The residue that stood out on this target was a tryptophan, a broad aromatic ring on a helix, with leucines, valines and a phenylalanine close by and charged side chains around them. The target was an XRE family transcriptional regulator from Alphaproteobacteria, a family best known for binding DNA through a helix-turn-helix fold. Structures and outcomes alike were computed, not measured: each reported effect rested on how a structure prediction model scored the interface.

The target sequence, possibly one domain of the protein: MTKTPAAKDPTRNVWLQLGFPDAEEHFLKAELVLRLDKAINSLGLTQRAAARRIGATQPELSKILGGKFSEVSLERLMRFLTALGCHIEIKIGAGQENKAGDVTIKDVRRTAA

The binder we began with, a 63-residue minibinder: SDEEIFRATLPFKDEDGNVLFTLTIETTPDGKIVKVKLEPNPNAKATPEQKRAARRIVNSLLQ

In silico complex, binder last:
């Protein structure tokens, strides 16, 4: 059995498994970047055209899609997605006593996939 | 003599829990990642999109 040190969930968040600071935020950014990549390809856009549409430079977009997204805010990544026509819905469940909540990214369940 | 390398192996899974790749990570004693290796699972076929996602994660781990 192979384990990483002090990981909370060894199969979901590699940054958490490795003990990175802000690992949960980094994981959320990775989830949004994945969907950014999907949206660009679904629309048939080049990186240059996508960058223009989201208001970024092509080099910046290339870095983000290539894995260098730690400096980009979650808010900005969401703006990129909406600029490409993605819809983002935020659902907030009731708070729970004595338990920290979490944030997850889930695709809207449609029959289009 | 003073070059300790820690090695860990982690599965990279799809949304259904199928293992697509196995990540091998080597770190120094102070936790710096010095090598990441991505090996496909022969019993699974990753899509081009899943391959890009896996490479993106490898790149994010390597400075």
């Amino acid at each position: 059995m192979t384990k990483t040190p002090a990981a909370k969930d060894p199969t979901r968040n590699v940054w958490l498994q490795l003990g990175f600071p802000d690992a949960e935020e980094h994981f959320l950014k990775a989830e949004l970047v994945l969907r950014l990549d999907k949206a660009i390809n679904s629309l048939g856009l080049t990186q240059r055209a996508a960058a223009r549409r989201i208001g970024a430079t092509q080099p910046e977009l290339s870095k983000i899609l290539g894995g260098k997204f730690s400096e980009v805010s979650l808010e900005r990544l969401m703006r990129f997605l909406t600029a490409l026509g993605c819809h983002i819905e935020i659902k907030i469940g009731a708070g729970q006593e004595n338990k920290a909540g979490d944030v997850t990214i889930k695709d809207v369940r449609r029959t289009a996939a | 003599s003073d070059e300790e390398i820690f090695r860990a192996t982690l599965p990279f899974k799809d949304e259904d829990g199928n293992v697509l790749f196995t990540l091998t990570i080597e770190t120094t004693p102070d936790g710096k990642i010095v090598k990441v290796k991505l090996e496909p699972n022969p019993n699974a076929k990753a899509t081009p999109e899943q391959k890009r996602a896996a490479r993106r994660i490898v790149n994010s781990l390597l400075q």

That tryptophan was the target's Trp15. In the starting model, the binder's only helix did most of the work. Its Ile57 and Ser60 sat against Trp15, and its Leu61 reached the target's Val14 and Phe20. Arg56 lay over Val33, Leu65, Gly67 and Phe69, and its side chain hydrogen-bonded to the backbone of Leu65. Arg52 paired with the target's Asp37, and Glu49 with its Lys38. From the binder's strands, Leu10 met Val14 and Gln17, and Ile25 met Leu18. This was our first template.

It was through two helix swaps, Glu49 to Val and Arg56 to Ser, that the first candidate was modified, and its affinity for the target was predicted to fall sharply. Glu49 had held a salt bridge to the target's Lys38, and Arg56 had covered Val33 and Phe69. The new side chains had no dependable placement in the model. Valine cannot pair with a lysine, and serine is short and uncharged, which probably hurt, though the two effects could not be separated. The template stayed.

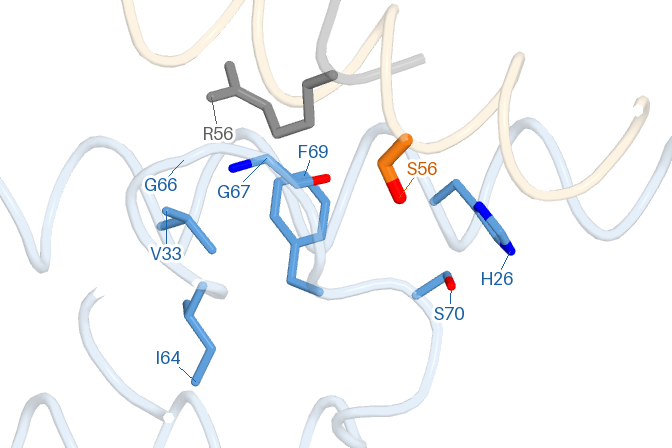
Arg56 to Ser on the binder, old side chain gray and new one orange, with target residues including Val33, Gly67 and Phe69 in blue. In every panel, a dashed line is a polar contact in that particular model; the text follows the consensus of the predictions, so the two can differ.

With Arg56 to Tyr and Gln63 to His, the next candidate might well have bound the target far less avidly, by the model's reckoning. Gln63, in the loop after the helix, had only grazed the target's Lys68, whereas Arg56 was a central contact. Tyrosine is large but lacks arginine's positive charge, a plausible reason for the loss. The model could not settle either new side chain, and the template stood.

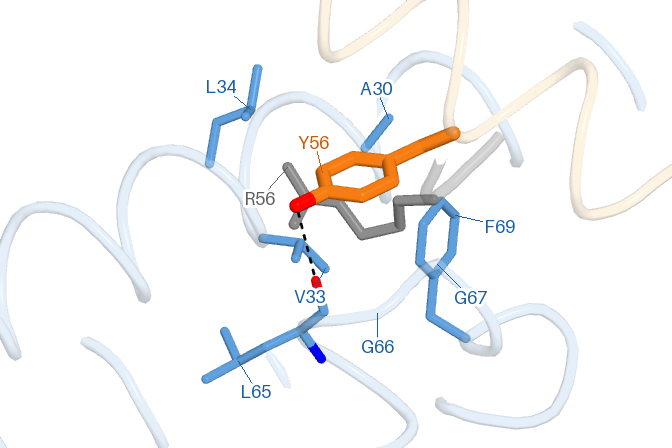
Arg56 to Tyr on the binder, beside the target's Val33, Leu65 and Phe69.

With Arg56 to Tyr again, now joined by Arg52 to Val, the candidate likely ranked below the template as a binder, a clear predicted drop but not among the largest. Arg52, one helical turn before Arg56, had paired with the target's Asp37. Both swaps removed positive charge, and valine could not have kept that salt bridge. Neither new contact was modelled with confidence, so we carried nothing forward.

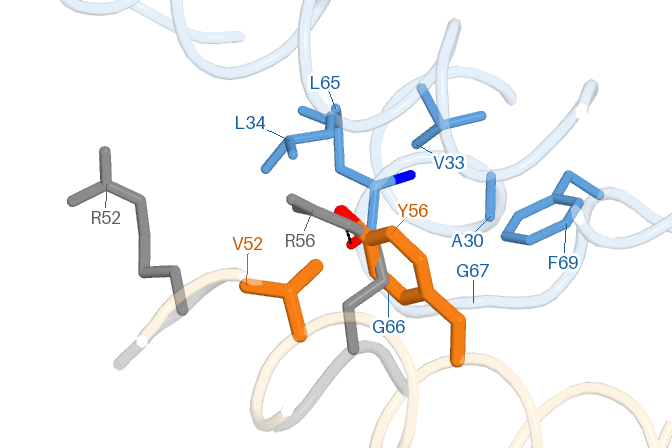
Arg56 to Tyr and Arg52 to Val on the binder, near the target's Val33, Leu34 and Leu65.

It was through Asn59 to Ser and Leu61 to Ser, at the end of the helix, that the binder was modified next, and its predicted affinity fell a long way. Asn59 had hydrogen-bonded to the backbone of the target's Gly66, and its own backbone to Lys68. Leu61 had sat against Val14 and Phe20. A small polar serine probably suited that greasy patch poorly, but the pair was tested together and its pose was uncertain. The template was unchanged.

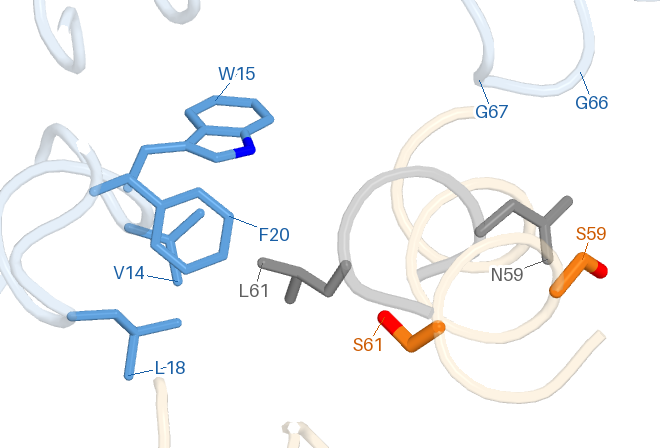
Leu61 to Ser and Asn59 to Ser, laid onto the earlier pose, with the target's Val14, Trp15, Phe20 and Gly66.

With Ala53 to Arg and Ser60 to Ala, both on the helix, the candidate might well have bound the target more avidly, according to the model, and it became the new template. Ala53 had only brushed the target's Leu34; Arg53 lay against it, though close to the like-charged Arg12. Residue 60 gave up Trp15, kept Gly67 and gained Phe69. Elsewhere, Leu61 now reached Trp15, and Lys13 formed a salt bridge with Asp9 and a hydrogen bond to Thr11, while Asn59's backbone bond to Lys68 was lost. The added nonpolar contact probably helped, but we could not say which swap brought it.

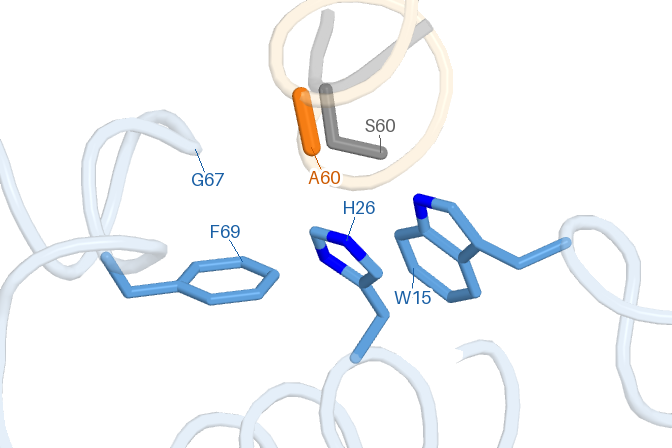
Ser60 to Ala on the binder, with the target's Trp15, Gly67 and Phe69.

With Leu10 to Phe and Lys35 to Arg, both on strands, the candidate likely ranked far below the template as a binder. Leu10 had rested on the target's Gln17 and Leu18, while Lys35 had no steady contact to lose. Phenylalanine is bulkier than leucine and may not have fitted, but the model gave no reliable pose to confirm it. The template held.

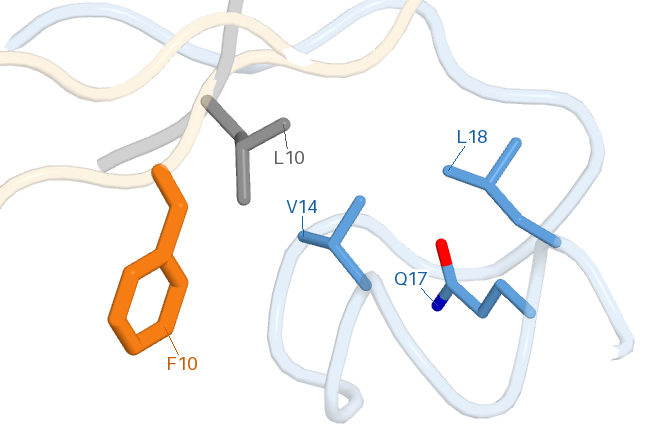
Leu10 to Phe on the binder, facing the target's Val14, Gln17 and Leu18.

It was through Lys13 to Glu and Arg53 to Ile that the binder was modified, and its predicted affinity dropped heavily. Lys13, on the first strand, had paired with the target's Asp9, and Arg53 had lain on Leu34. Glutamate put a negative charge where a positive one had met an aspartate, so repulsion was a likely contributor. The new placements were unclear, as was the share owed to Ile53. Neither swap was kept.

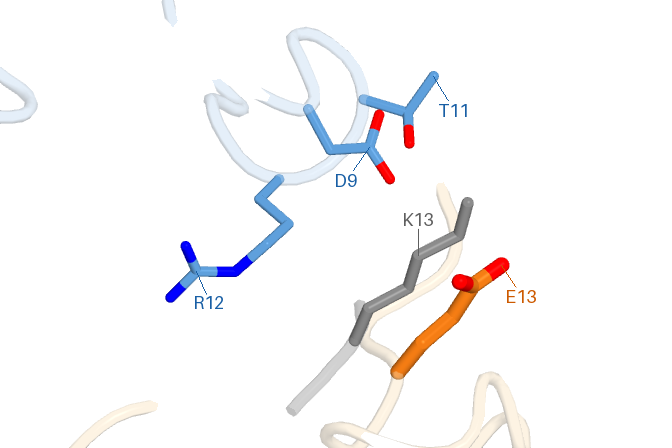
Lys13 to Glu, laid onto the earlier pose, near the target's Asp9, Thr11 and Arg12.

With Arg52 to Gln and Ala60 to Val, the candidate might well have bound the target much less avidly, as modelled. Arg52 had its salt bridge to the target's Asp37, and Ala60 touched Gly67 and Phe69. Glutamine is polar but uncharged, so it could not have replaced that salt bridge; valine's extra bulk may also have counted. The model left both side chains unresolved, and the template remained.

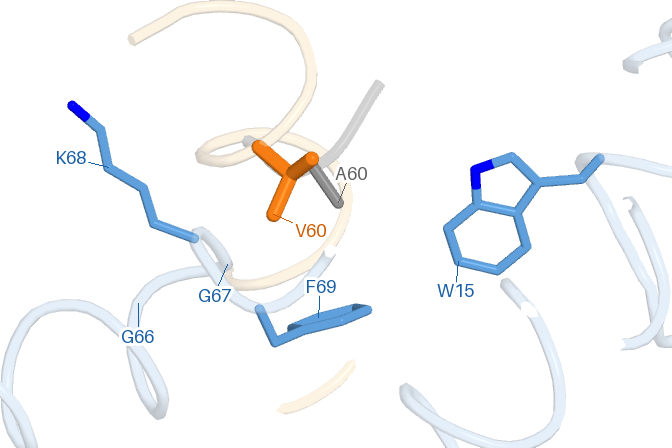
Ala60 to Val, laid onto the earlier pose, with the target's Trp15, Gly67 and Phe69.

With Ile25 to Gln and Ala60 to Glu, the candidate likely ranked well below the template as a binder. Ile25, on the second strand, had covered the target's Leu18, and Ala60 had met Gly67 and Phe69. Both swaps put polar groups where nonpolar ones had been, a reasonable explanation for the predicted loss, though no trustworthy new contacts were seen. We kept the template.

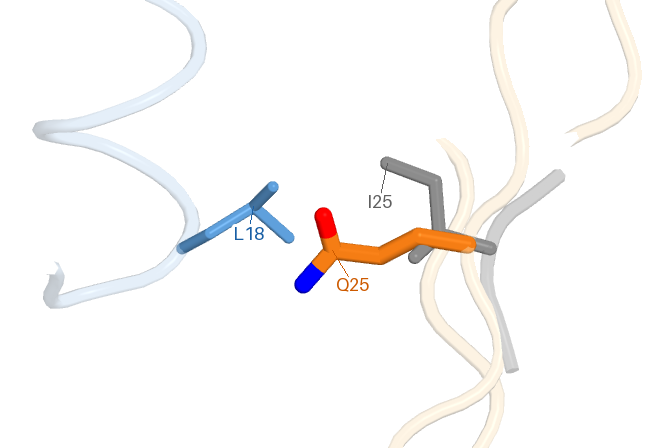
Ile25 to Gln, laid onto the earlier pose, against the target's Leu18.

It was through Lys13 to Asn and Asn59 to His that the binder was modified, and its predicted affinity again fell steeply. Lys13 had bridged to the target's Asp9, and Asn59's side chain had bonded to the backbone of Gly66. Asparagine is neutral, so the charge pairing could not have survived; what His59 contributed was unknown. Nothing from this pair went forward.

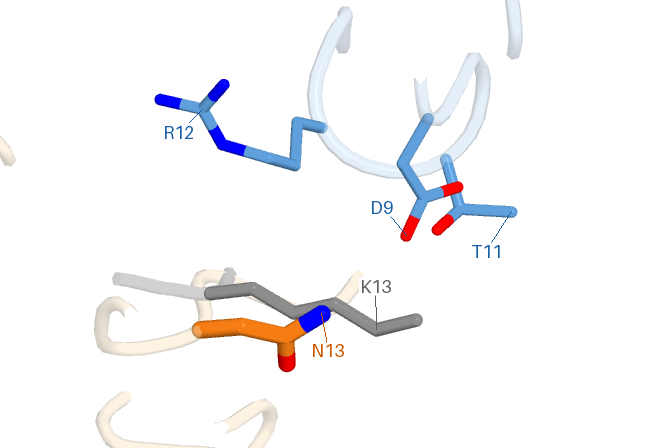
Lys13 to Asn, laid onto the earlier pose, near the target's Asp9, Thr11 and Arg12.

With Glu15 to Gln and Leu61 to Ile, the candidate might well have bound the target less avidly, a plain predicted loss. Here the model did show the new contacts. Loop residue 15 no longer sat near the like-charged Asp107. Ile61 kept the target's Val14 but lost Trp15 and Leu18. Lys13 also lost Asp9 and Thr11, while Arg53 gained a salt bridge to Glu31. The thinner nonpolar contact at 61 and the lost Lys13 pairing probably outweighed the gains. The template stayed in place.

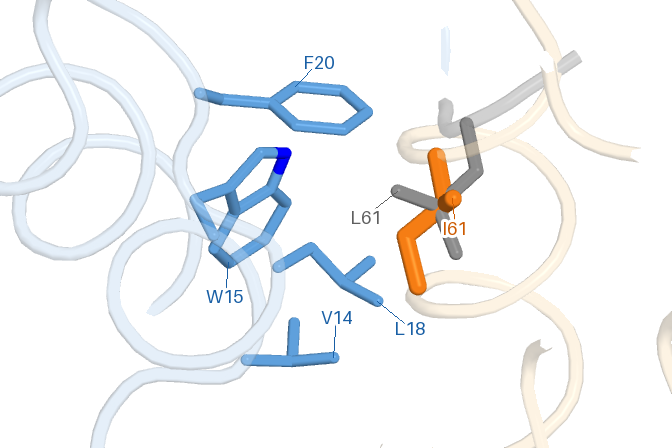
Leu61 to Ile on the binder, with the target's Val14, Trp15, Leu18 and Phe20.

With Pro11 to Val and Lys13 to Arg, the candidate likely ranked far below the template as a binder. Pro11 had only skimmed the target's Thr11 and Gln17, and Lys13 had bridged to Asp9. Arginine keeps the positive charge, so charge alone did not explain this result, and the uncertain pose offered no better answer. The template was retained.

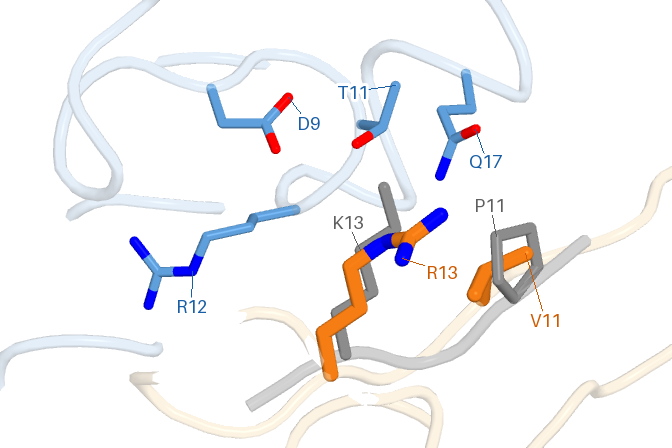
Lys13 to Arg and Pro11 to Val, laid onto the earlier pose, with the target's Asp9, Thr11 and Gln17.

It was through Arg52 to Ala and Arg56 to His that the binder was modified, and its affinity was predicted to fall by a large margin. In the template, both arginines now paired with the target's Asp37, and Arg56 also spanned Val33, Leu65, Gly66 and Phe69. Alanine has no charge and histidine is shorter than arginine, so weaker pairing with Asp37 was the likely cost. The model settled on no clear replacement contacts, and we moved on with the same template.

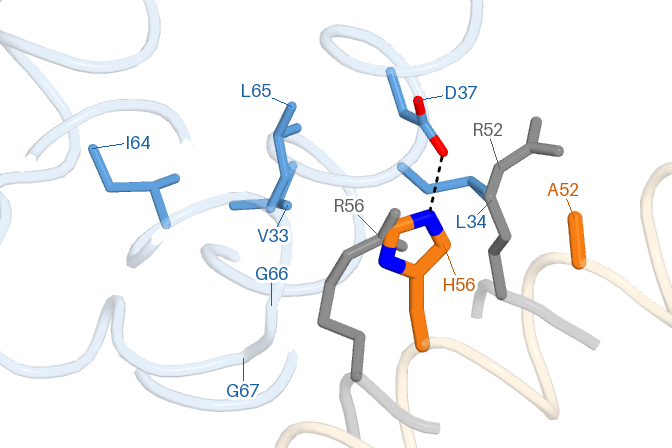
Arg56 to His and Arg52 to Ala on the binder, near the target's Val33, Asp37 and Leu65.

With Ala8 to His and Thr27 to Gln, on neighboring strands, the candidate might well have bound the target more avidly, in the model's view, and it became the template. Neither original residue had a steady contact. His8 now lay against the target's Leu18, and Gln27's side chain hydrogen-bonded to that residue's backbone. Gln63 lost its contact with Lys68. Two larger side chains reaching Leu18 probably accounted for the gain, though their shares were not separated.

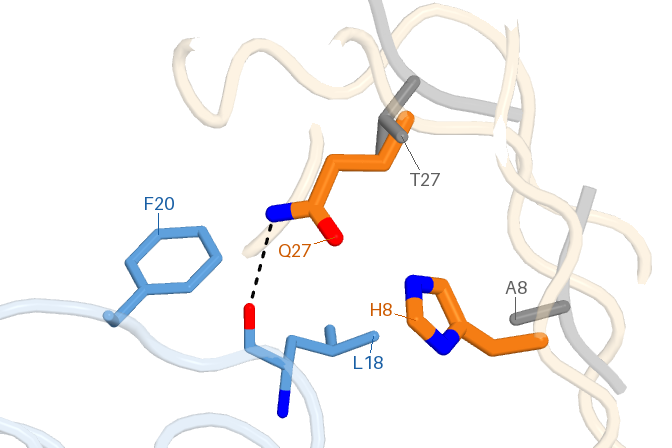
Thr27 to Gln and Ala8 to His on the binder, around the target's Leu18 and Phe20.

With Asn18 to Arg, Ile25 to Val and Glu26 to Asp, the candidate likely ranked above the template as a binder, and all three swaps were carried forward. The contacts said little about why. Val25 still covered the target's Leu18, as Ile25 had, and residues 18 and 26 had no steady contact before or after. Gln63 regained Lys68 but lost a hydrogen bond to Ser70.

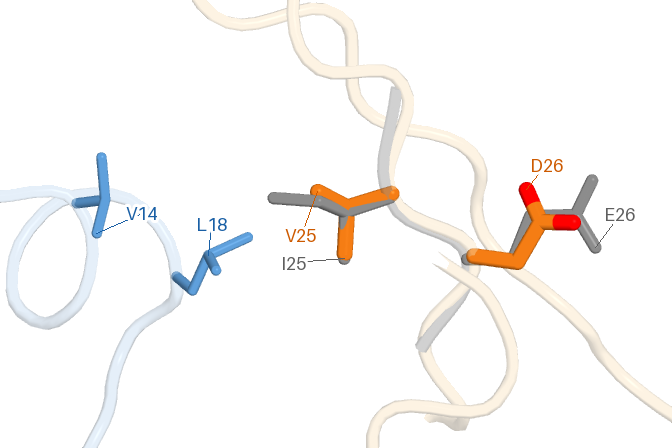
Ile25 to Val and Glu26 to Asp on the binder, near the target's Val14 and Leu18.

It was through Leu23 to Ile, Arg53 to Gly and Arg56 to Glu that the binder was modified, and its predicted affinity fell severely. Leu23 had only touched the edge of the target's Val14, Arg53 had lain on Leu34, and Arg56 had paired with Asp37. Glutamate would have set negative against negative there, a likely part of the loss, though three swaps were mixed and the pose was unsure. The template did not change.

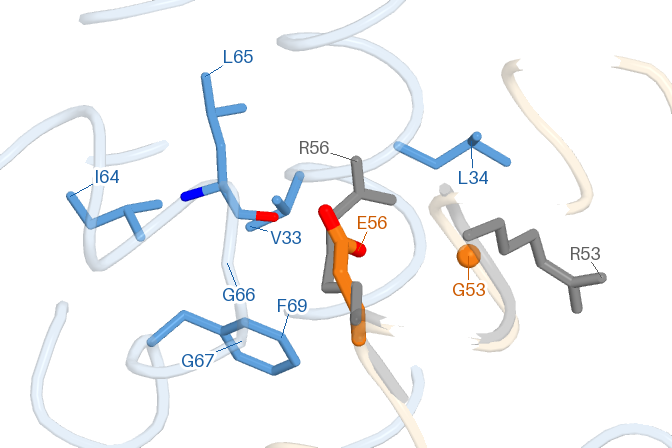
Arg56 to Glu and Arg53 to Gly, laid onto the earlier pose, with the target's Val33, Leu34, Leu65 and Phe69.

The best design overall was therefore the one that carried Arg18, Val25 and Asp26 on top of His8, Gln27, Arg53 and Ala60. It was predicted to bind far better than the starting binder, with a confidently modelled interface.

The best design: SDEEIFRHTLPFKDEDGRVLFTLTVDQTPDGKIVKVKLEPNPNAKATPEQKRRARRIVNALLQ

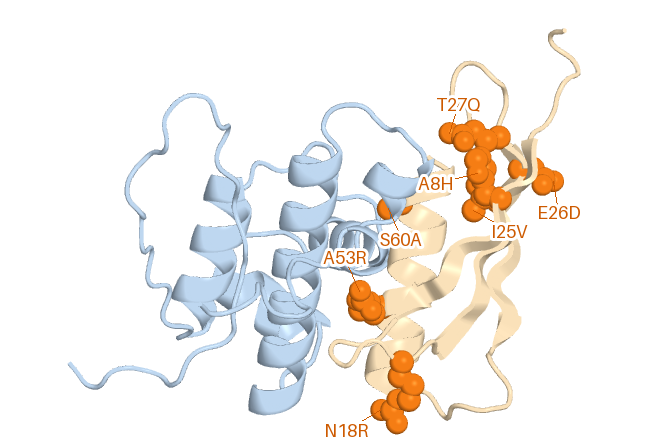
The whole complex, target in pale blue and binder in pale orange, with the side chains that differ from the start as orange spheres.

What, then, did this target seem to want? The predictions favored a helix with arginine at 52 and 56, facing the target's Asp37, with Arg56 also lying along Val33, Leu65 and Phe69. Every replacement tried at either position came out worse, though always alongside another swap. They also favored leucine at 61, against Val14, Trp15, Leu18 and Phe20, where serine and isoleucine both lost ground in pairs. At 60, small alanine did well in company, while valine and glutamate did not.

On the strands, the predictions favored a nonpolar residue at 25, where valine served and glutamine came with a loss, and side chains at 8 and 27 that could reach Leu18. They favored keeping lysine at 13, near Asp9, since even arginine came with a loss there. Glu49, opposite Lys38, and Asn59, at Gly66, also looked worth keeping, on thinner evidence. The things to avoid were negative charge near Asp9 or Asp37, and polar side chains against the nonpolar patch around Trp15 and Leu18, unless, like Gln27, they found a hydrogen bond. Most swaps were tested in company, so these remained leanings, not rules.